# Nanobody substitutions against a Solidesulfovibrio mobilization protein

Target, mobilization protein: MTTPARIDRLKAKKEEIEKQLAELEAREKSKARKEDNRLKVLIGAGILADAKIRPELAGEVQKILDRAITAKRDRDFLQEKGWLPRQPTTGNREEK

Starting nanobody, numbered sequentially: QVQLQESGGGLVQAGGSLRLSCAASGTTGRINIAGWYRQAPGKERELVAGISNDGDTVYADSVKSRFTISRDNAKNTVYLQMNSLKPEDTAVYYCAAILIREGGGPYWGQGTQVTVSS

Structure prediction before any mutation:
Amino acid sequence: MTTPARIDRLKAKKEEIEKQLAELEAREKSKARKEDNRLKVLIGAGILADAKIRPELAGEVQKILDRAITAKRDRDFLQEKGWLPRQPTTGNREEK
Amino acid sequence: QVQLQESGGGLVQAGGSLRLSCAASGTTGRINIAGWYRQAPGKERELVAGISNDGDTVYADSVKSRFTISRDNAKNTVYLQMNSLKPEDTAVYYCAAILIREGGGPYWGQGTQVTVSS
């Protein structure tokens, strides 16, 4: 086997290993994302089960949402559901 | 300015009944979530009863079956019917509410004294 042929064989094997590694990394990233989303849903459901009937806790949740939720679509949804106050009619808030 | 006004407190003998009222005024916002809290001297404030926008309720174990929270949305008012009162129910009772369209909640009333004598 010539040196150029050995180099080509090693490059092909490297590419296959890199492909396999990328597939495994993508699978692990997808699993981590799904686990993170489930955690958020469980924490949210637990907190909201109490907050919907406990005014003091509801107030704290509203303060957190007011600071954390910036996208207009999401704020509009929370306002409609009673979890944020309606904004002033002439507000200049920009959502990006 | 938003105000919550409690009424209906007072002195009552053990076994008696009282009805507390909490009316929201100074706003066009309706009560969303409301509750009654109480604080006896030297104790932490505790939730006695809570009511959601949909009418779901919660009660402290110490008042279950004796107290009933209710609401009248037309009057923007929340009630606490207190039956079979005991000396350990003696406290200042506070109304708290989250109001639709009003930020900065919960709003609190100034409190009404309930004293149950033996």

All structures and effects on binding described here were predicted, not measured.

## I33H

The first variant changed I to H at position 33 in CDR1, where isoleucine packed against target K52, I53, P55 and W83. The substitution made for a worse predicted binder, and the starting design remained the parent. Histidine yielded no reliable pose; perhaps this early interface could not spare the hydrophobic packing.

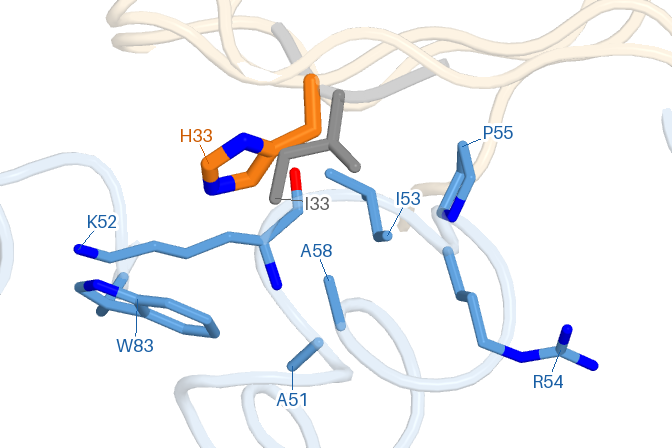
I33H (old side chain gray, new orange) near target K52, I53, P55 and W83 (blue). Here and below, any dashes link polar atoms that lie close in one sampled model; the discussion ignores those that don't recur across predictions.

## G104L

G to L at position 104 replaced a CDR3 glycine that had no consistent target contact. The variant was expected to bind far more tightly and became the parent. Leucine lay against target Q62, K63, D66 and P85, and binder G105 gained a backbone hydrogen bond to target Q62. Covering the proline and the aliphatic parts of these polar side chains probably explained the gain.

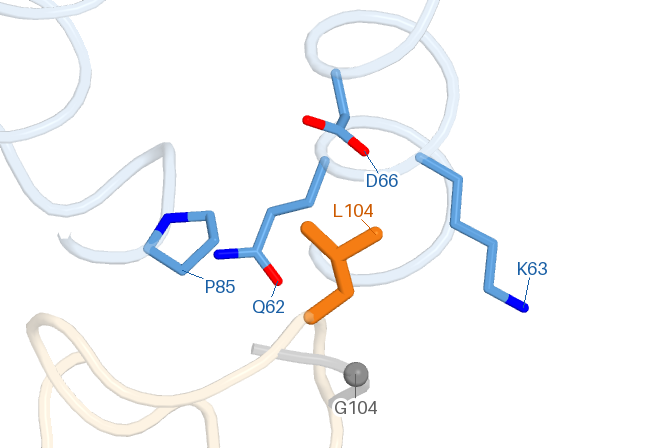
G104L with target Q62, K63, D66 and P85.

## I100Y

I to Y at position 100 altered another CDR3 residue lacking a stable contact. It produced a gain in predicted binding and was kept. Tyrosine packed against target K81 and G82, its longer, flat side chain apparently reaching surface that isoleucine missed.

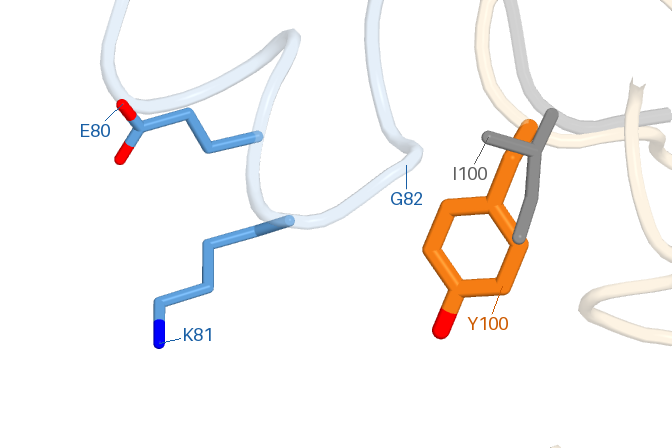
I100Y with target E80, K81 and G82.

## Y100V

Y to V at position 100 removed the ring resting on target K81 and G82. This variant seemed, in the model, to bind less strongly than the parent and was dropped. Valine retained only G82, suggesting that reach mattered more than hydrophobicity alone.

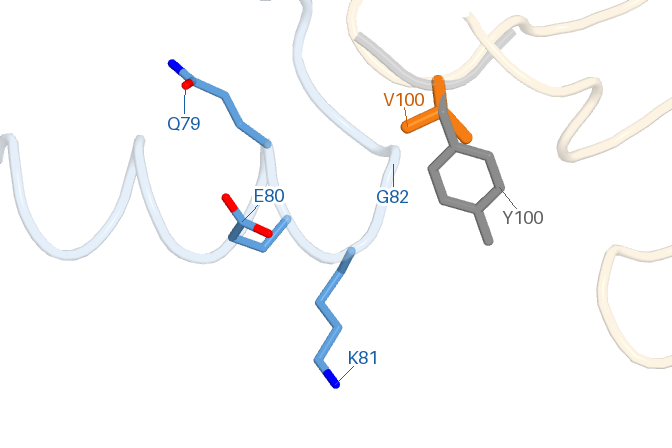
Y100V with target Q79, E80, K81 and G82.

## P106A

P to A at position 106 trimmed a CDR3 proline lying against target P55 and E56. Bearing it, the nanobody bound with about the same predicted strength, so the parent stayed. Alanine only grazed target P55, E56 and G59, and binder D56 lost its salt bridge to target K52. Neither the ring nor the bridge appeared essential.

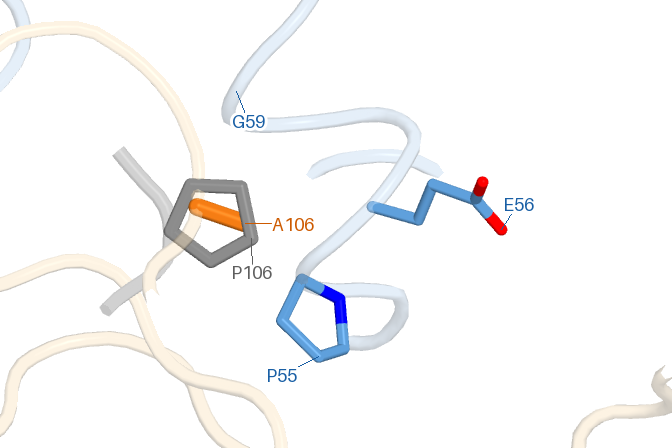
P106A with target P55, E56 and G59.

## S52A, V58I and R101G

This variant combined S to A at position 52, V to I at 58 and R to G at 101. The CDR2 serine and valine touched target K52 and I53, respectively; the CDR3 arginine packed on target R86 and shared a backbone hydrogen bond with it. Together they made for an essentially unchanged predicted binder and were not kept. Both CDR2 contacts persisted, while glycine merely brushed target P85 and R86. Binder D54 gained a salt bridge and D56 gained packing with target K52, possibly compensating.

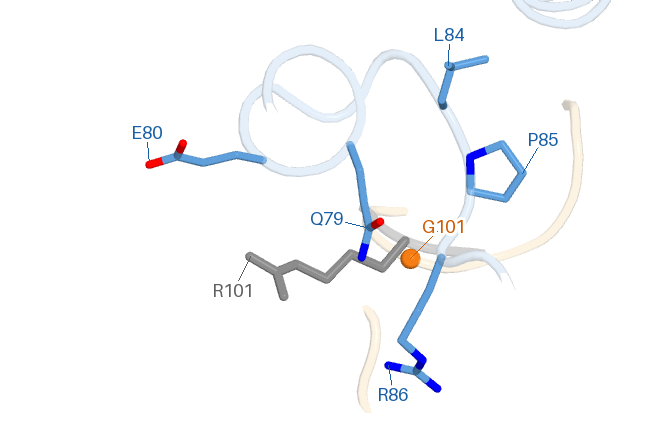
R101G with target Q79, E80, P85 and R86.

## I33L, Y100Q and R101M

I to L at position 33, Y to Q at 100 and R to M at 101 changed residues contacting the target's K52 region and W83, its K81 and G82, and its R86, respectively. The variant was expected to bind less tightly and was discarded. Leucine lost W83, glutamine found no lasting contact, and methionine kept the R86 packing without the hydrogen bond. The binder's D56 salt bridge also disappeared. Any of these losses could have contributed.

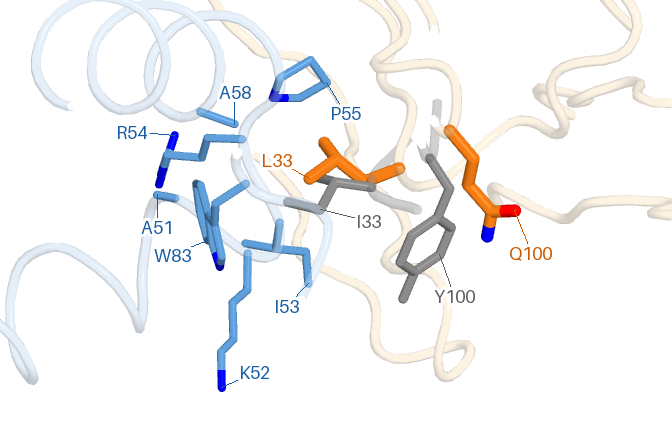
I33L and Y100Q, with target K52, I53, P55 and W83 among the residues drawn.

## G35V, R101Y and E102V

Next came G to V at position 35 in CDR1, R to Y at 101 and E to V at 102. The glycine and glutamate grazed target P55 and P85, respectively, while arginine engaged target R86. The set produced a large loss in predicted binding and was rejected. No dependable pose emerged. Valine may have crowded the glycine's site, but no substitution was isolated.

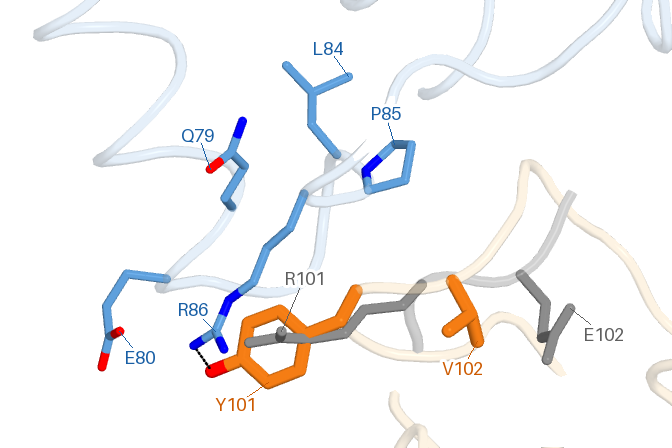
R101Y and E102V with target Q79, E80, P85 and R86.

## I33H, V58A and P106A

This variant joined I to H at position 33, V to A at 58 and P to A at 106, all residues touching the target's stretch from K52 to E56. It appeared to bind more strongly in the model and became the parent. Histidine contacted target K52 and W83, alanine 58 kept target I53, and alanine 106 made only glancing contact. Binder Y37 lost its packing on target E56, and binder D56 its salt bridge. These contacts did not explain the gain. Since I33H had been unfavorable before, its effect probably depended on the surrounding sequence.

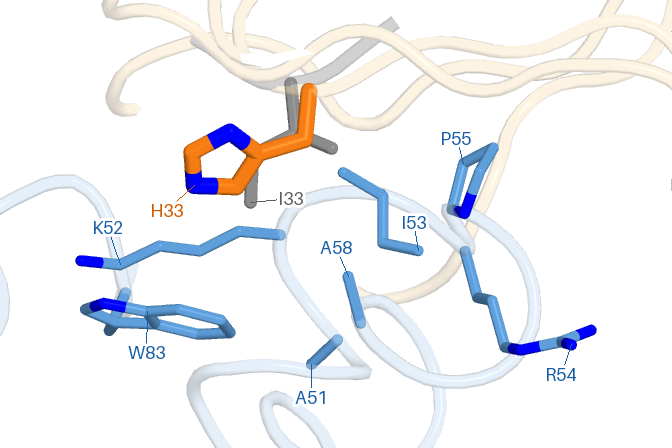
I33H with target K52, I53, P55 and W83.

## A97D, E102V and L104E

Within CDR3, A to D at position 97 accompanied E to V at 102 and L to E at 104. The first two residues skimmed target P55 and P85, respectively; leucine packed against target Q62, D66 and P85. So substituted, the nanobody was predicted to bind far less strongly, and the parent stood. The pose was unreliable. Replacing leucine with an acid near target D66 was one plausible cause.

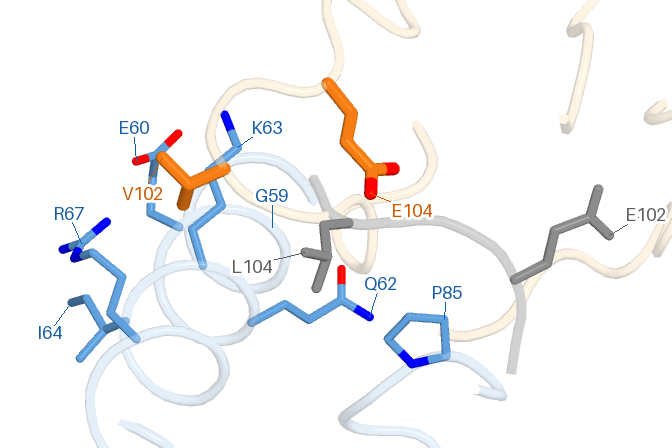
L104E and E102V laid onto the parent's pose, with target Q62, K63 and P85.

## L104G

L to G at position 104 removed the side chain covering target Q62, D66 and P85. This reversion made for a worse predicted binder and was not kept. Glycine scarcely reached target K63. Binder Y100 also lost a backbone hydrogen bond partner, target E80, and binder R101 its packing on target Q79, suggesting that leucine helped position the whole loop.

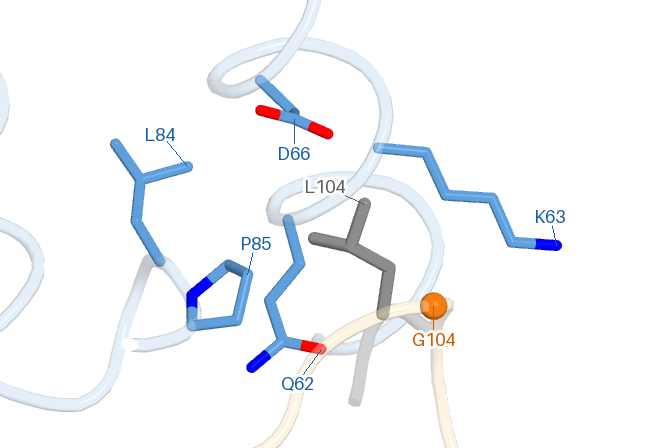
L104G with target Q62, K63, D66 and P85.

## T57M

T to M at position 57 changed a CDR2 residue in slight contact with target I53. The variant was expected to bind about as well as the parent, which was retained. Methionine made no persistent contact, so the position was probably peripheral.

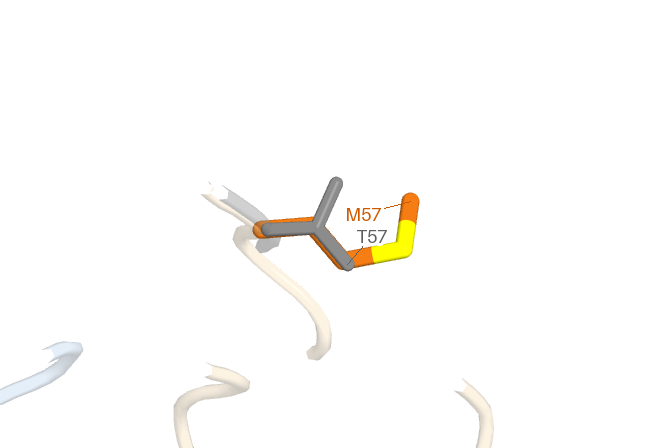
T57M, with no target residue near enough to draw.

## H33A, A58V and Y100A

H to A at position 33, A to V at 58 and Y to A at 100 altered residues contacting target K52 and W83, target I53, and target E80 and G82, respectively. They produced a large loss in predicted binding and were dropped. Alanine 33 touched only target P55, valine kept I53, and alanine 100 disengaged. Despite new packing elsewhere, binder N32 lost its hydrogen bond to target G82, and binder R101 its Q79 packing and R86 hydrogen bond. Removing both rings probably loosened the hold on that target segment.

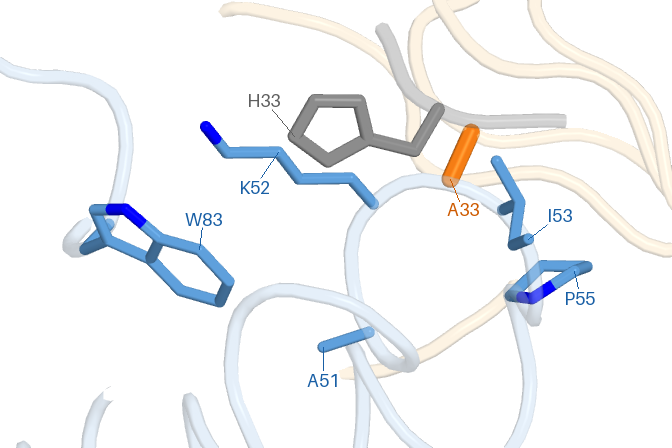
H33A with target K52, I53, P55 and W83.

## S52P, I98R and L104I

This variant carried S to P at position 52, I to R at 98 and L to I at 104. Serine had touched target K52, isoleucine target A58 and Q62, and leucine target Q62, D66 and P85. Modelled binding seemed far weaker, and the parent stayed. Yet the new residues kept those partners, and arginine added a hydrogen bond to target Q62 and packing on W83. Other hydrogen bonds formed too, although binder N32 lost its bond to target G82. The contacts did not account for so large a decline.

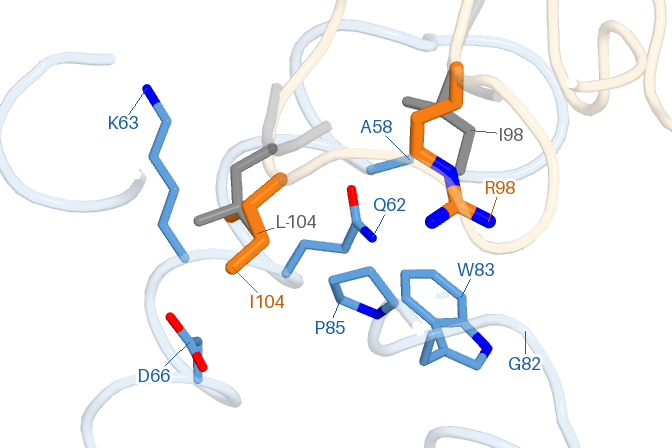
I98R and L104I with target A58, Q62, D66, W83 and P85.

## G50S, L99I and G103K

G to S at position 50 in CDR2 came with L to I at 99 and G to K at 103 in CDR3. The originals lightly touched target I53, Q62, and both Q62 and P85, respectively. With these substitutions, the nanobody was predicted to bind much less strongly, and they were discarded. No trustworthy pose formed; either glycine may have provided necessary space or flexibility.

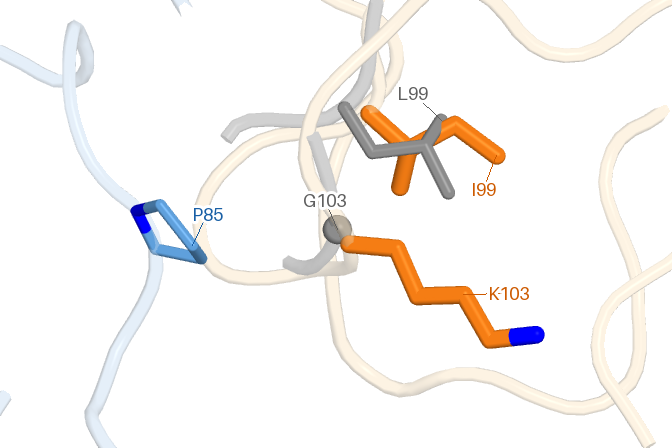
G103K and L99I with target P85.

## G50R, A58I and R101N

G to R at position 50 and A to I at 58 enlarged residues beside target I53, while R to N at 101 replaced a residue packed and hydrogen-bonded against target Q79 and R86. The combination made for a far worse predicted binder and was rejected. The pose was uncertain. Isoleucine 58 and loss of arginine 101 had been tolerated together earlier, making crowding at position 50 a suspect, though an unproven one.

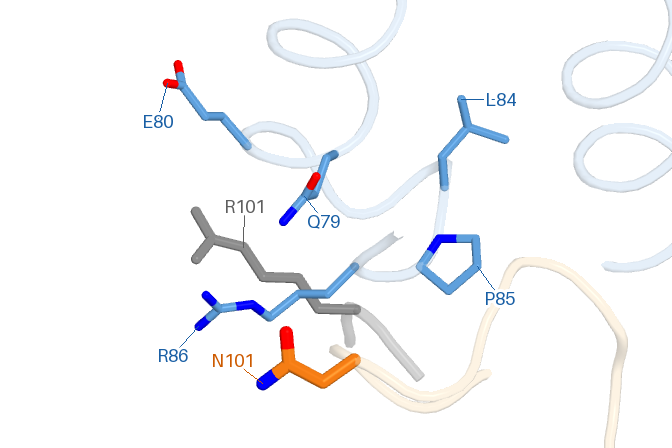
R101N laid onto the parent's pose, with target Q79, E80 and R86.

## What the predictions favored

The best design carried I33H, V58A, I100Y, G104L and P106A. It was predicted to bind far better than the start, with a moderately confident interface.

Final sequence: QVQLQESGGGLVQAGGSLRLSCAASGTTGRINHAGWYRQAPGKERELVAGISNDGDTAYADSVKSRFTISRDNAKNTVYLQMNSLKPEDTAVYYCAAILYREGLGAYWGQGTQVTVSS

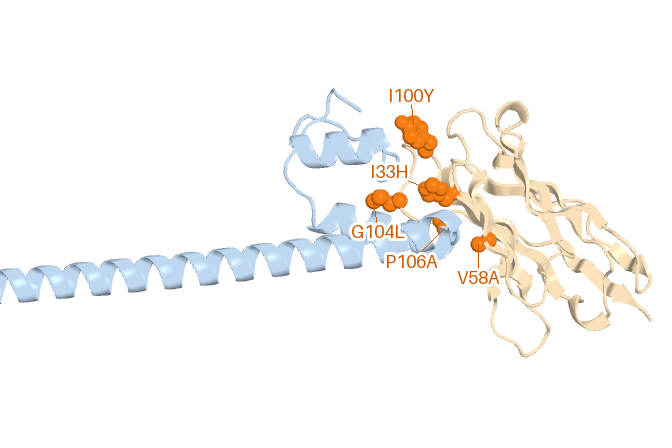
The final complex, with the target pale blue, the binder pale orange and substituted side chains as orange spheres.

The predictions most clearly favored two CDR3 side chains: hydrophobic leucine at 104, covering target Q62, D66 and P85, and aromatic tyrosine at 100, reaching target E80 and G82. Binder N32 and R101 added hydrogen bonds to the target backbone, although arginine appeared replaceable. Position 33 suited a side chain reaching target K52 and W83, with histidine acceptable only in some backgrounds.

Binder I98 supplied aliphatic packing on target A58 and Q62. In the framework, Y37, R45, L47 and W108 held target R54 to E56 through packing, a hydrogen bond and a salt bridge, but were never varied. Positions 57 and 106 appeared tolerant.

The predictions argued against shrinking binder residues 100 or 104. More tentatively, because these substitutions came in groups, they disfavored replacing glycines 35, 50 and 103, placing acids at 97 or 104, valine at 102, proline at 52 or arginine at 98.